Side-chain recognition between a nanobody and a bacterial RES domain protein

The target is a bacterial RES domain-containing protein, or possibly one domain of it.

Target sequence: MAAGWRIVPEGRAGDAFIGEGAKMYGGRWNSPGFAVVYGSQHKSLAALEHLVHLNPRTGNRFKAFSFHFPDSLMNSIAPRDLPKDWRQEPPPPSTQRFGDAWVRQARSAVLAVPSIIIPEELNYVLNPAHADFQKITIAKSQDFVFDPRLLSGTKI

The binder is a 121-residue nanobody with this starting sequence: QWQLVESGGGLVQAGGSLRLSCTASGFTVRTYPMGWYRQTAGNEREWVALIYPSGSTVYADSVEGRFTISRDNAKNTVYLQMNSLKPEDTAVYYCAAYVVDRRTGLLYTYWGQGTPVTVSS

The site consists mostly of loops. Target residues F17, I18 and F133 offer nonpolar surface, I136 to S141 present backbone for hydrogen bonding, and G33 to A35 meet the binder's CDR3 loop. Numbering is sequential along each chain and follows no antibody scheme.

All structures and effects on binding are a model's predictions, presumably reasonable but unmeasured. Each mutant is made from, and compared with, the best design so far, called the template.

1. Put simply, V100L+R103G is predicted to make this binder stick far less tightly. In the template's CDR3, V100 rests on target A129 and R103 grazes target R104. The mutant cannot be placed reliably, so contacts do not explain the loss, and the starting design remains the template.

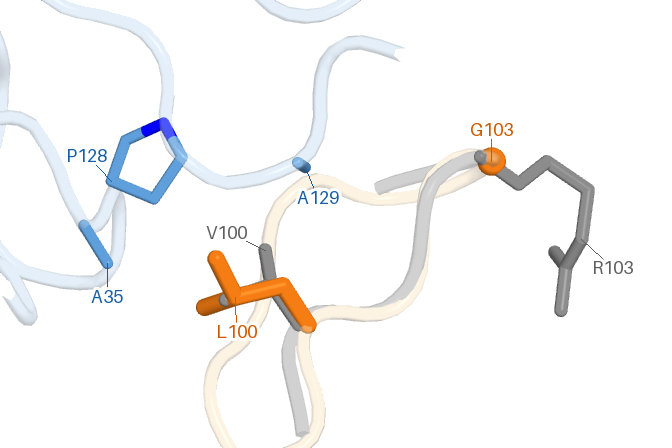
V100L+R103G near target A35, P128 and A129, with old side chains gray, new ones orange and target residues blue. Dashes in these pictures mark polar contacts in a single prediction; the text follows the consensus of the predictions, so the two can differ.

2. Predicted binding places L107Q below the template. This CDR3 leucine lies against target I18, E20, K23 and A35. Glutamine adds a backbone hydrogen bond to target G33 but gives up I18 and E20. A polar amide probably makes a poorer partner for I18, and leucine stays.

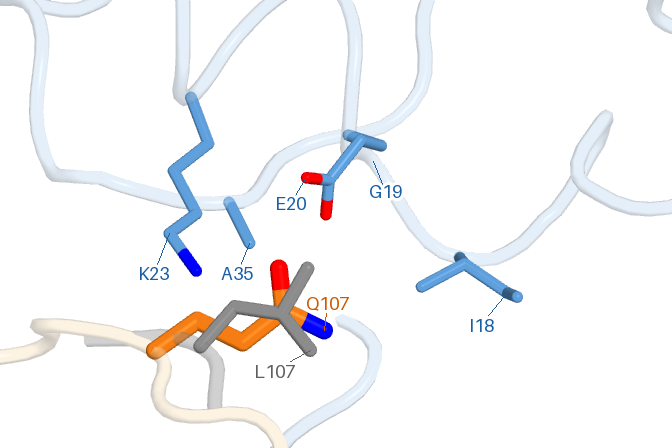
L107Q with target I18, G19, E20, K23 and A35.

3. The R103G+L106P mutations severely compromise predicted affinity and are dropped. Binder L106 leans on target G33, while R103 makes little contact. No dependable complex emerges. Glycine loosens a backbone and proline restricts it, so either could disturb CDR3.

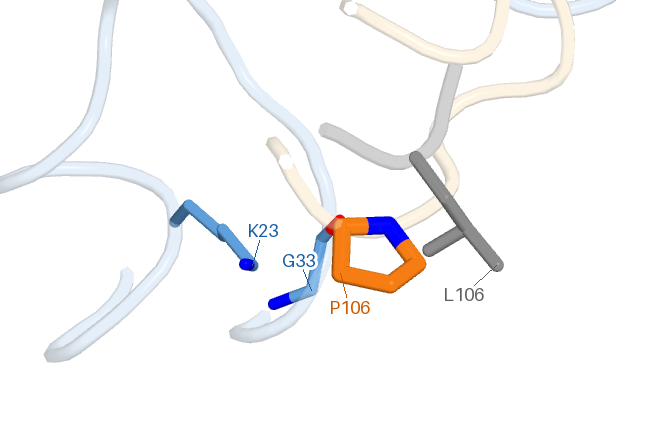
L106P laid onto the template's pose, beside target K23 and G33.

4. Under S56P+Y98I, modelled binding is far worse, and the template stands. S56 in CDR2 hydrogen-bonds to the backbone of target I138, and Y98 in CDR3 contacts target I18. Proline cannot donate a hydrogen bond and isoleucine has less reach than tyrosine, but the mutant's position is too uncertain to confirm either explanation.

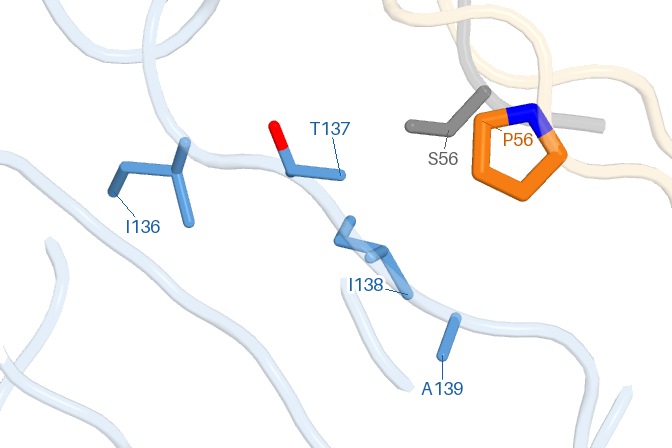
S56P beside target I136, T137, I138 and A139.

5. In this model, L50F+S54G appears to leave the binder no better or worse at binding. Within CDR2, residue 50 trades target I18 for G14 and D15, and residue 54 loses its hydrogen bond to target I136. New bonds from binder W47 and Y52 to the target backbone may compensate. The template is unchanged.

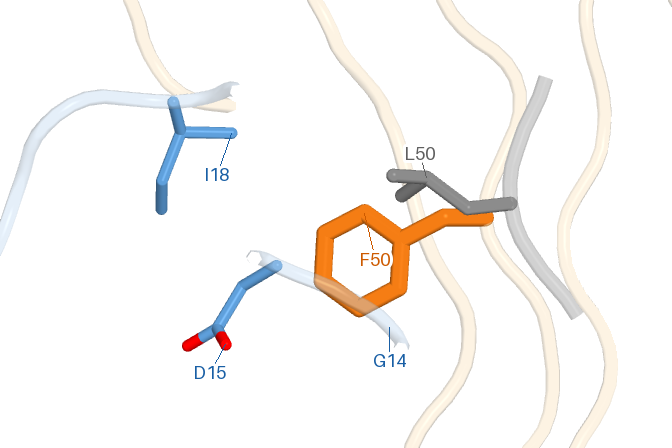
L50F with target G14, D15 and I18.

6. Once V58N is introduced, the binder is expected to bind more tightly. Asparagine preserves this CDR2 position's contact with target F65 and adds hydrogen bonds to the backbone of target A139 and S141. These plausibly outweigh the packing lost by binder L50 on target I18 and by L107 on target A35. The mutant becomes the template.

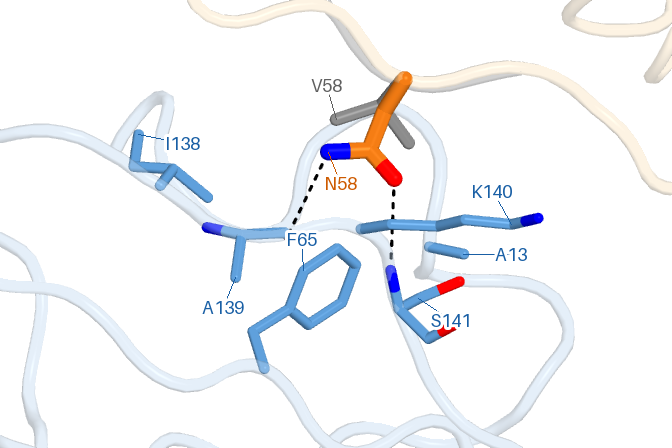
V58N with target F65, A139, S141 and their neighbors.

7. T104E is predicted to make the binder stick far less tightly, and is not kept. In CDR3, threonine only brushes target F34, whereas glutamate forms a salt bridge with target R104. However, binder N58 loses its bond to target S141, and V100 leaves target A35. The new ion pair may not repay these losses and the cost of stripping water from its charges.

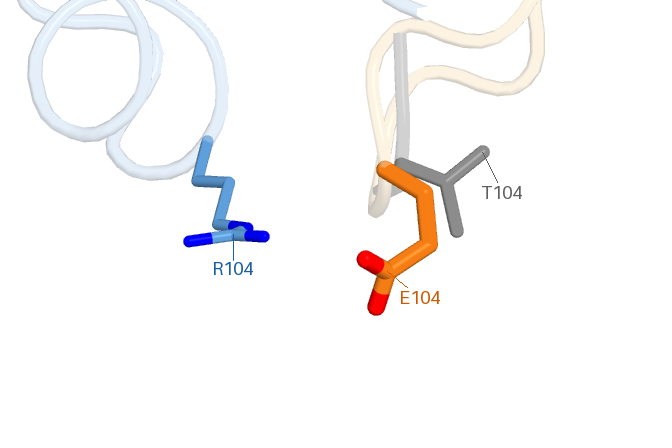
T104E beside target R104.

8. The model places Y52V+T104Y far below the template, which stays. Y52 in CDR2 spans target F17 and I138, while T104 hardly meets the target. With no reliable complex to inspect, both the removal of a ring at 52 and added bulk at 104 are possible causes.

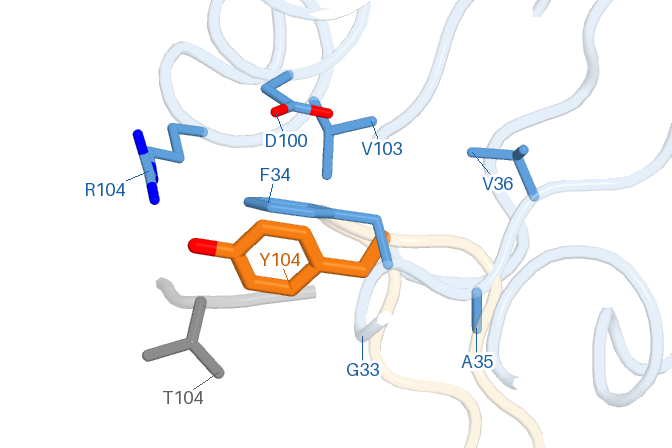
T104Y laid onto the template's pose, near target F34, A35, V103 and R104.

9. The R30H+Y52W mutations sharply reduce predicted affinity and are discarded. R30 in CDR1 only skims target Q134, and the mutant has no trustworthy placement. Tryptophan may fit poorly against target F17 and I138, although neither replacement of Y52 is tested alone.

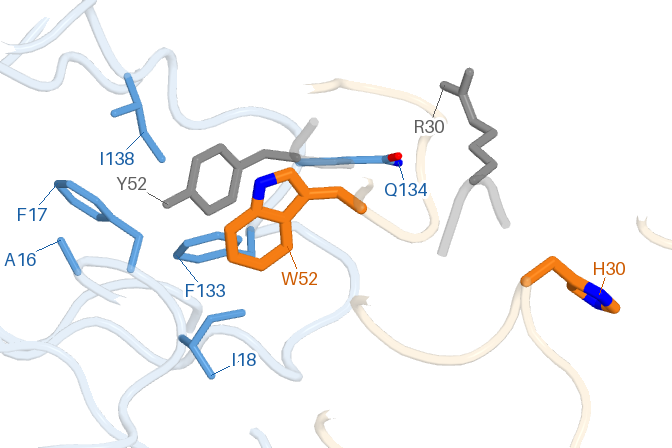
R30H+Y52W near target F17, I18, F133, Q134 and I138.

10. Under P33S+L106S, computed binding is better, and both mutations enter the template. Serine 33 in CDR1 retains only a trace of the contact with target I18, as does serine 106 with target G33. Binder L107 regains target A35 while V100 loses it. These contacts do not account for the gain, and neither mutation can be credited separately.

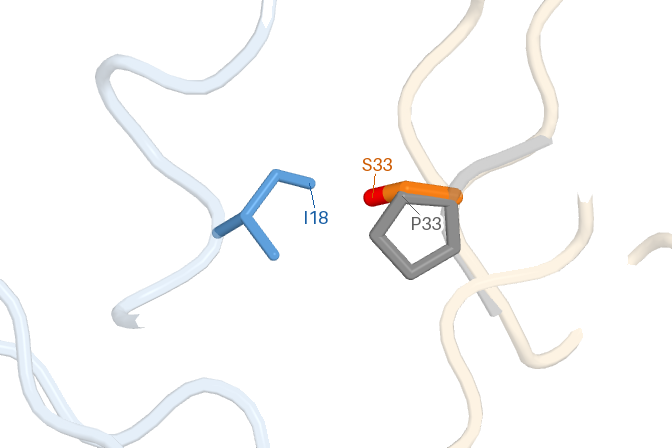
P33S beside target I18.

11. In this model, S54L+R102K appears to leave the binder much worse at binding, so the template holds. Binder S54 hydrogen-bonds to the backbone of target I136, and R102 in CDR3 touches target A131. The mutant's placement is unresolved. Since glycine at 54 is tolerated in mutant 5, crowding by leucine seems likelier than the missing bond alone, though R102K may contribute.

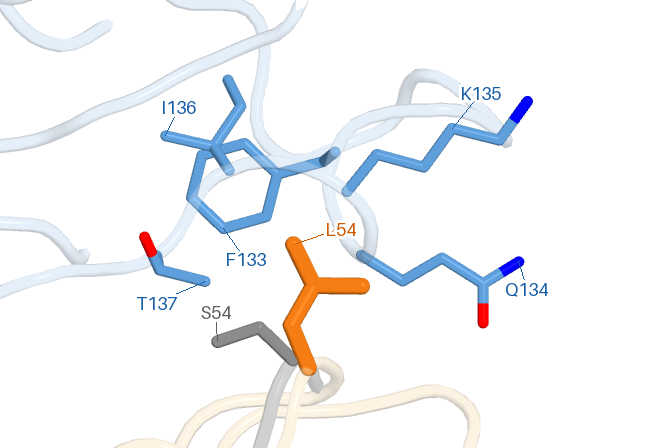
S54L laid onto the template's pose, beside target F133 to T137.

12. With V100L+L107W in place, the binder is expected to bind far more loosely, and neither mutation is retained. Both enlarge CDR3 side chains already in contact, V100 with target A129 and L107 with target I18, E20, K23 and A35. Overfilling is plausible, but no reliable structure shows it.

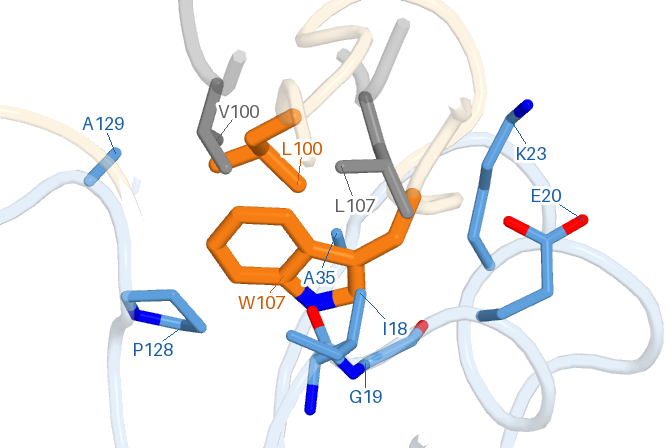
V100L+L107W laid onto the template's pose, near target I18, E20, K23, A35 and A129.

13. Put simply, P53T is predicted to make this binder stick much less tightly. The CDR2 proline sits against target F133 and Q134, and threonine keeps only Q134. A hydrogen bond gained between binder Y52 and target F17 does not rescue it. Proline probably supplies both nonpolar contact and loop shape, and it stays.

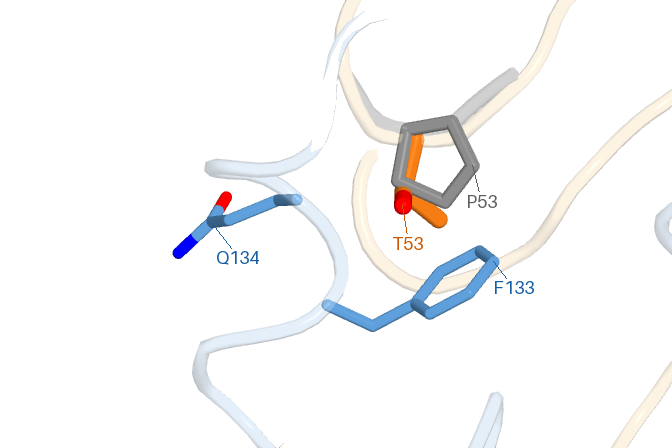
P53T with target F133 and Q134.

14. Predicted binding places S33I+D101R above the template, which it replaces. Isoleucine reaches target I18 and F133, whereas CDR3 residue 101 scarcely meets target A129 before or after. Binder V100 gains target A35 and P128, though some contacts lapse, including L107's backbone bond to target K23. Better nonpolar packing at 33 is a likely reason, but that mutation is not isolated.

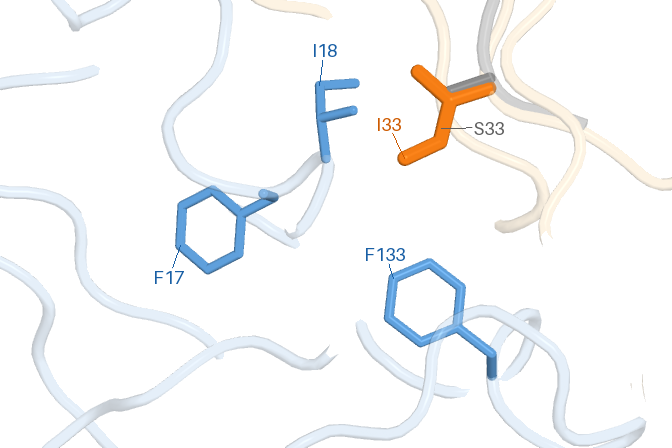
S33I with target F17, I18 and F133.

15. The R103W mutation leaves predicted affinity about the same. Arginine at this CDR3 position grazes target R104, while tryptophan lies against target R104 and A106. Extra contact here apparently adds little, and the template keeps arginine.

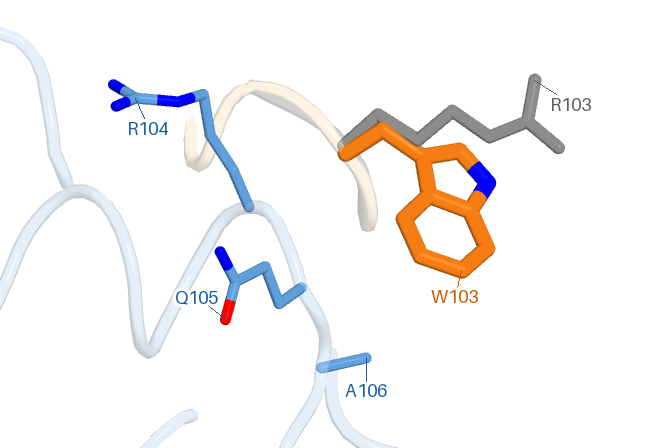
R103W beside target R104, Q105 and A106.

16. Under R30S+R101G, modelled binding is essentially unaffected, and the template is retained. Serine loses the hydrogen bond that binder R30 now makes to target Q134, and residue 101 remains marginal beside target A129. Neither arginine seems essential.

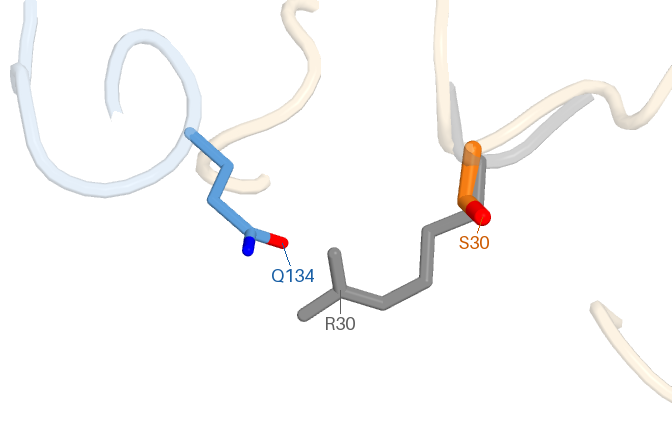
R30S beside target Q134.

17. In this model, S106P appears to leave the binder far worse at binding, so serine stays. Neither residue makes much contact, but with proline, neighboring G105 loses its backbone hydrogen bond to target A35, and V100 leaves target A35 and P128. Proline probably distorts CDR3, which would also fit mutant 3.

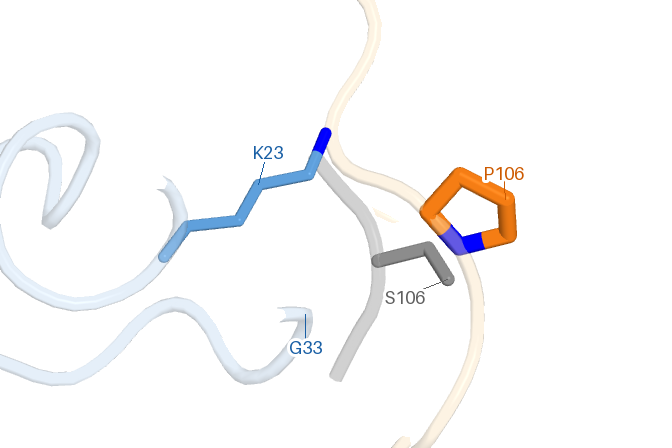
S106P near target K23 and G33.

18. Once N58W is introduced, the binder is expected to bind far more loosely, and asparagine is kept. N58 touches target F65 and bonds to the backbone of target A139. The mutant yields no dependable complex, perhaps because a space that accepts valine or asparagine cannot hold an indole ring.

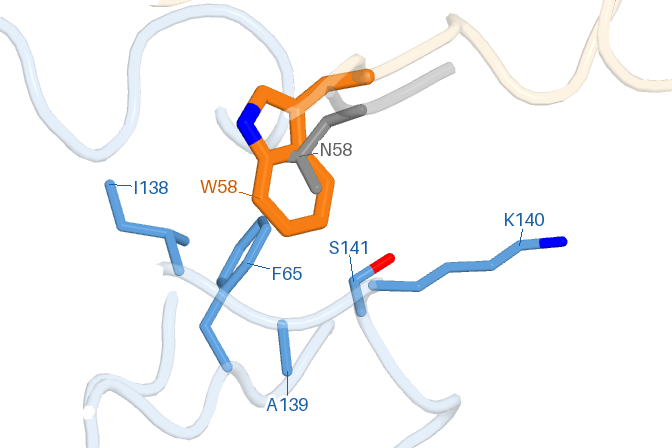
N58W with target F65 and I138 to S141.

The best design overall is mutant 14, which carries P33I+V58N+D101R+L106S relative to the start. It has a confidently modelled interface and is predicted to bind far better than the starting design.

Final sequence: QWQLVESGGGLVQAGGSLRLSCTASGFTVRTYIMGWYRQTAGNEREWVALIYPSGSTNYADSVEGRFTISRDNAKNTVYLQMNSLKPEDTAVYYCAAYVVRRRTGSLYTYWGQGTPVTVSS

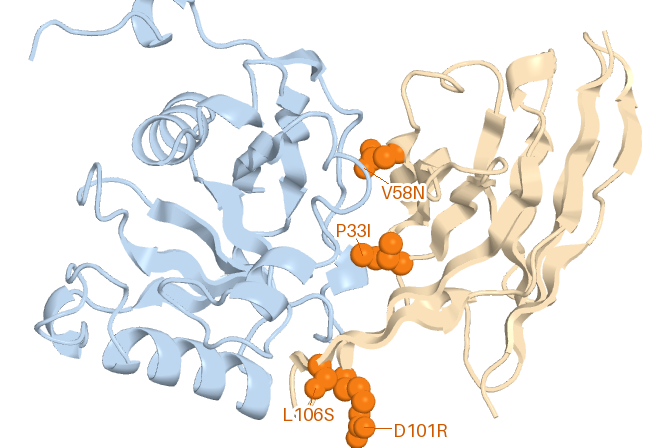
The final complex, with the target pale blue, the binder pale orange and side chains that differ from the start as orange spheres.

The predictions favor a binder that covers target F17, I18 and F133 with well-fitted nonpolar or aromatic side chains: isoleucine at 33, tyrosine at 52 and 98, proline at 53 and leucine at 107. Along the target backbone from I136 to A139, they favor small hydrogen-bonding residues, namely serine at 54 and 56 and asparagine at 58. Single mutations support the choices at 53, 58 and 107, while the others rest on contacts and paired mutations. In CDR3, the favored arrangement has valine at 100, serine at 106 and a backbone bond from G105 to target A35. Framework residues D61 and E64 form modelled salt bridges with target K63 and K140, though their importance is untested.

The predictions disfavor tryptophan at binder position 58, threonine at 53, glutamate at 104, proline at 106 and glutamine at 107. Less directly, they argue against replacing Y52 or enlarging residues 54, 100 and 107. Positions 30, 101 and 103 appear to leave the most freedom.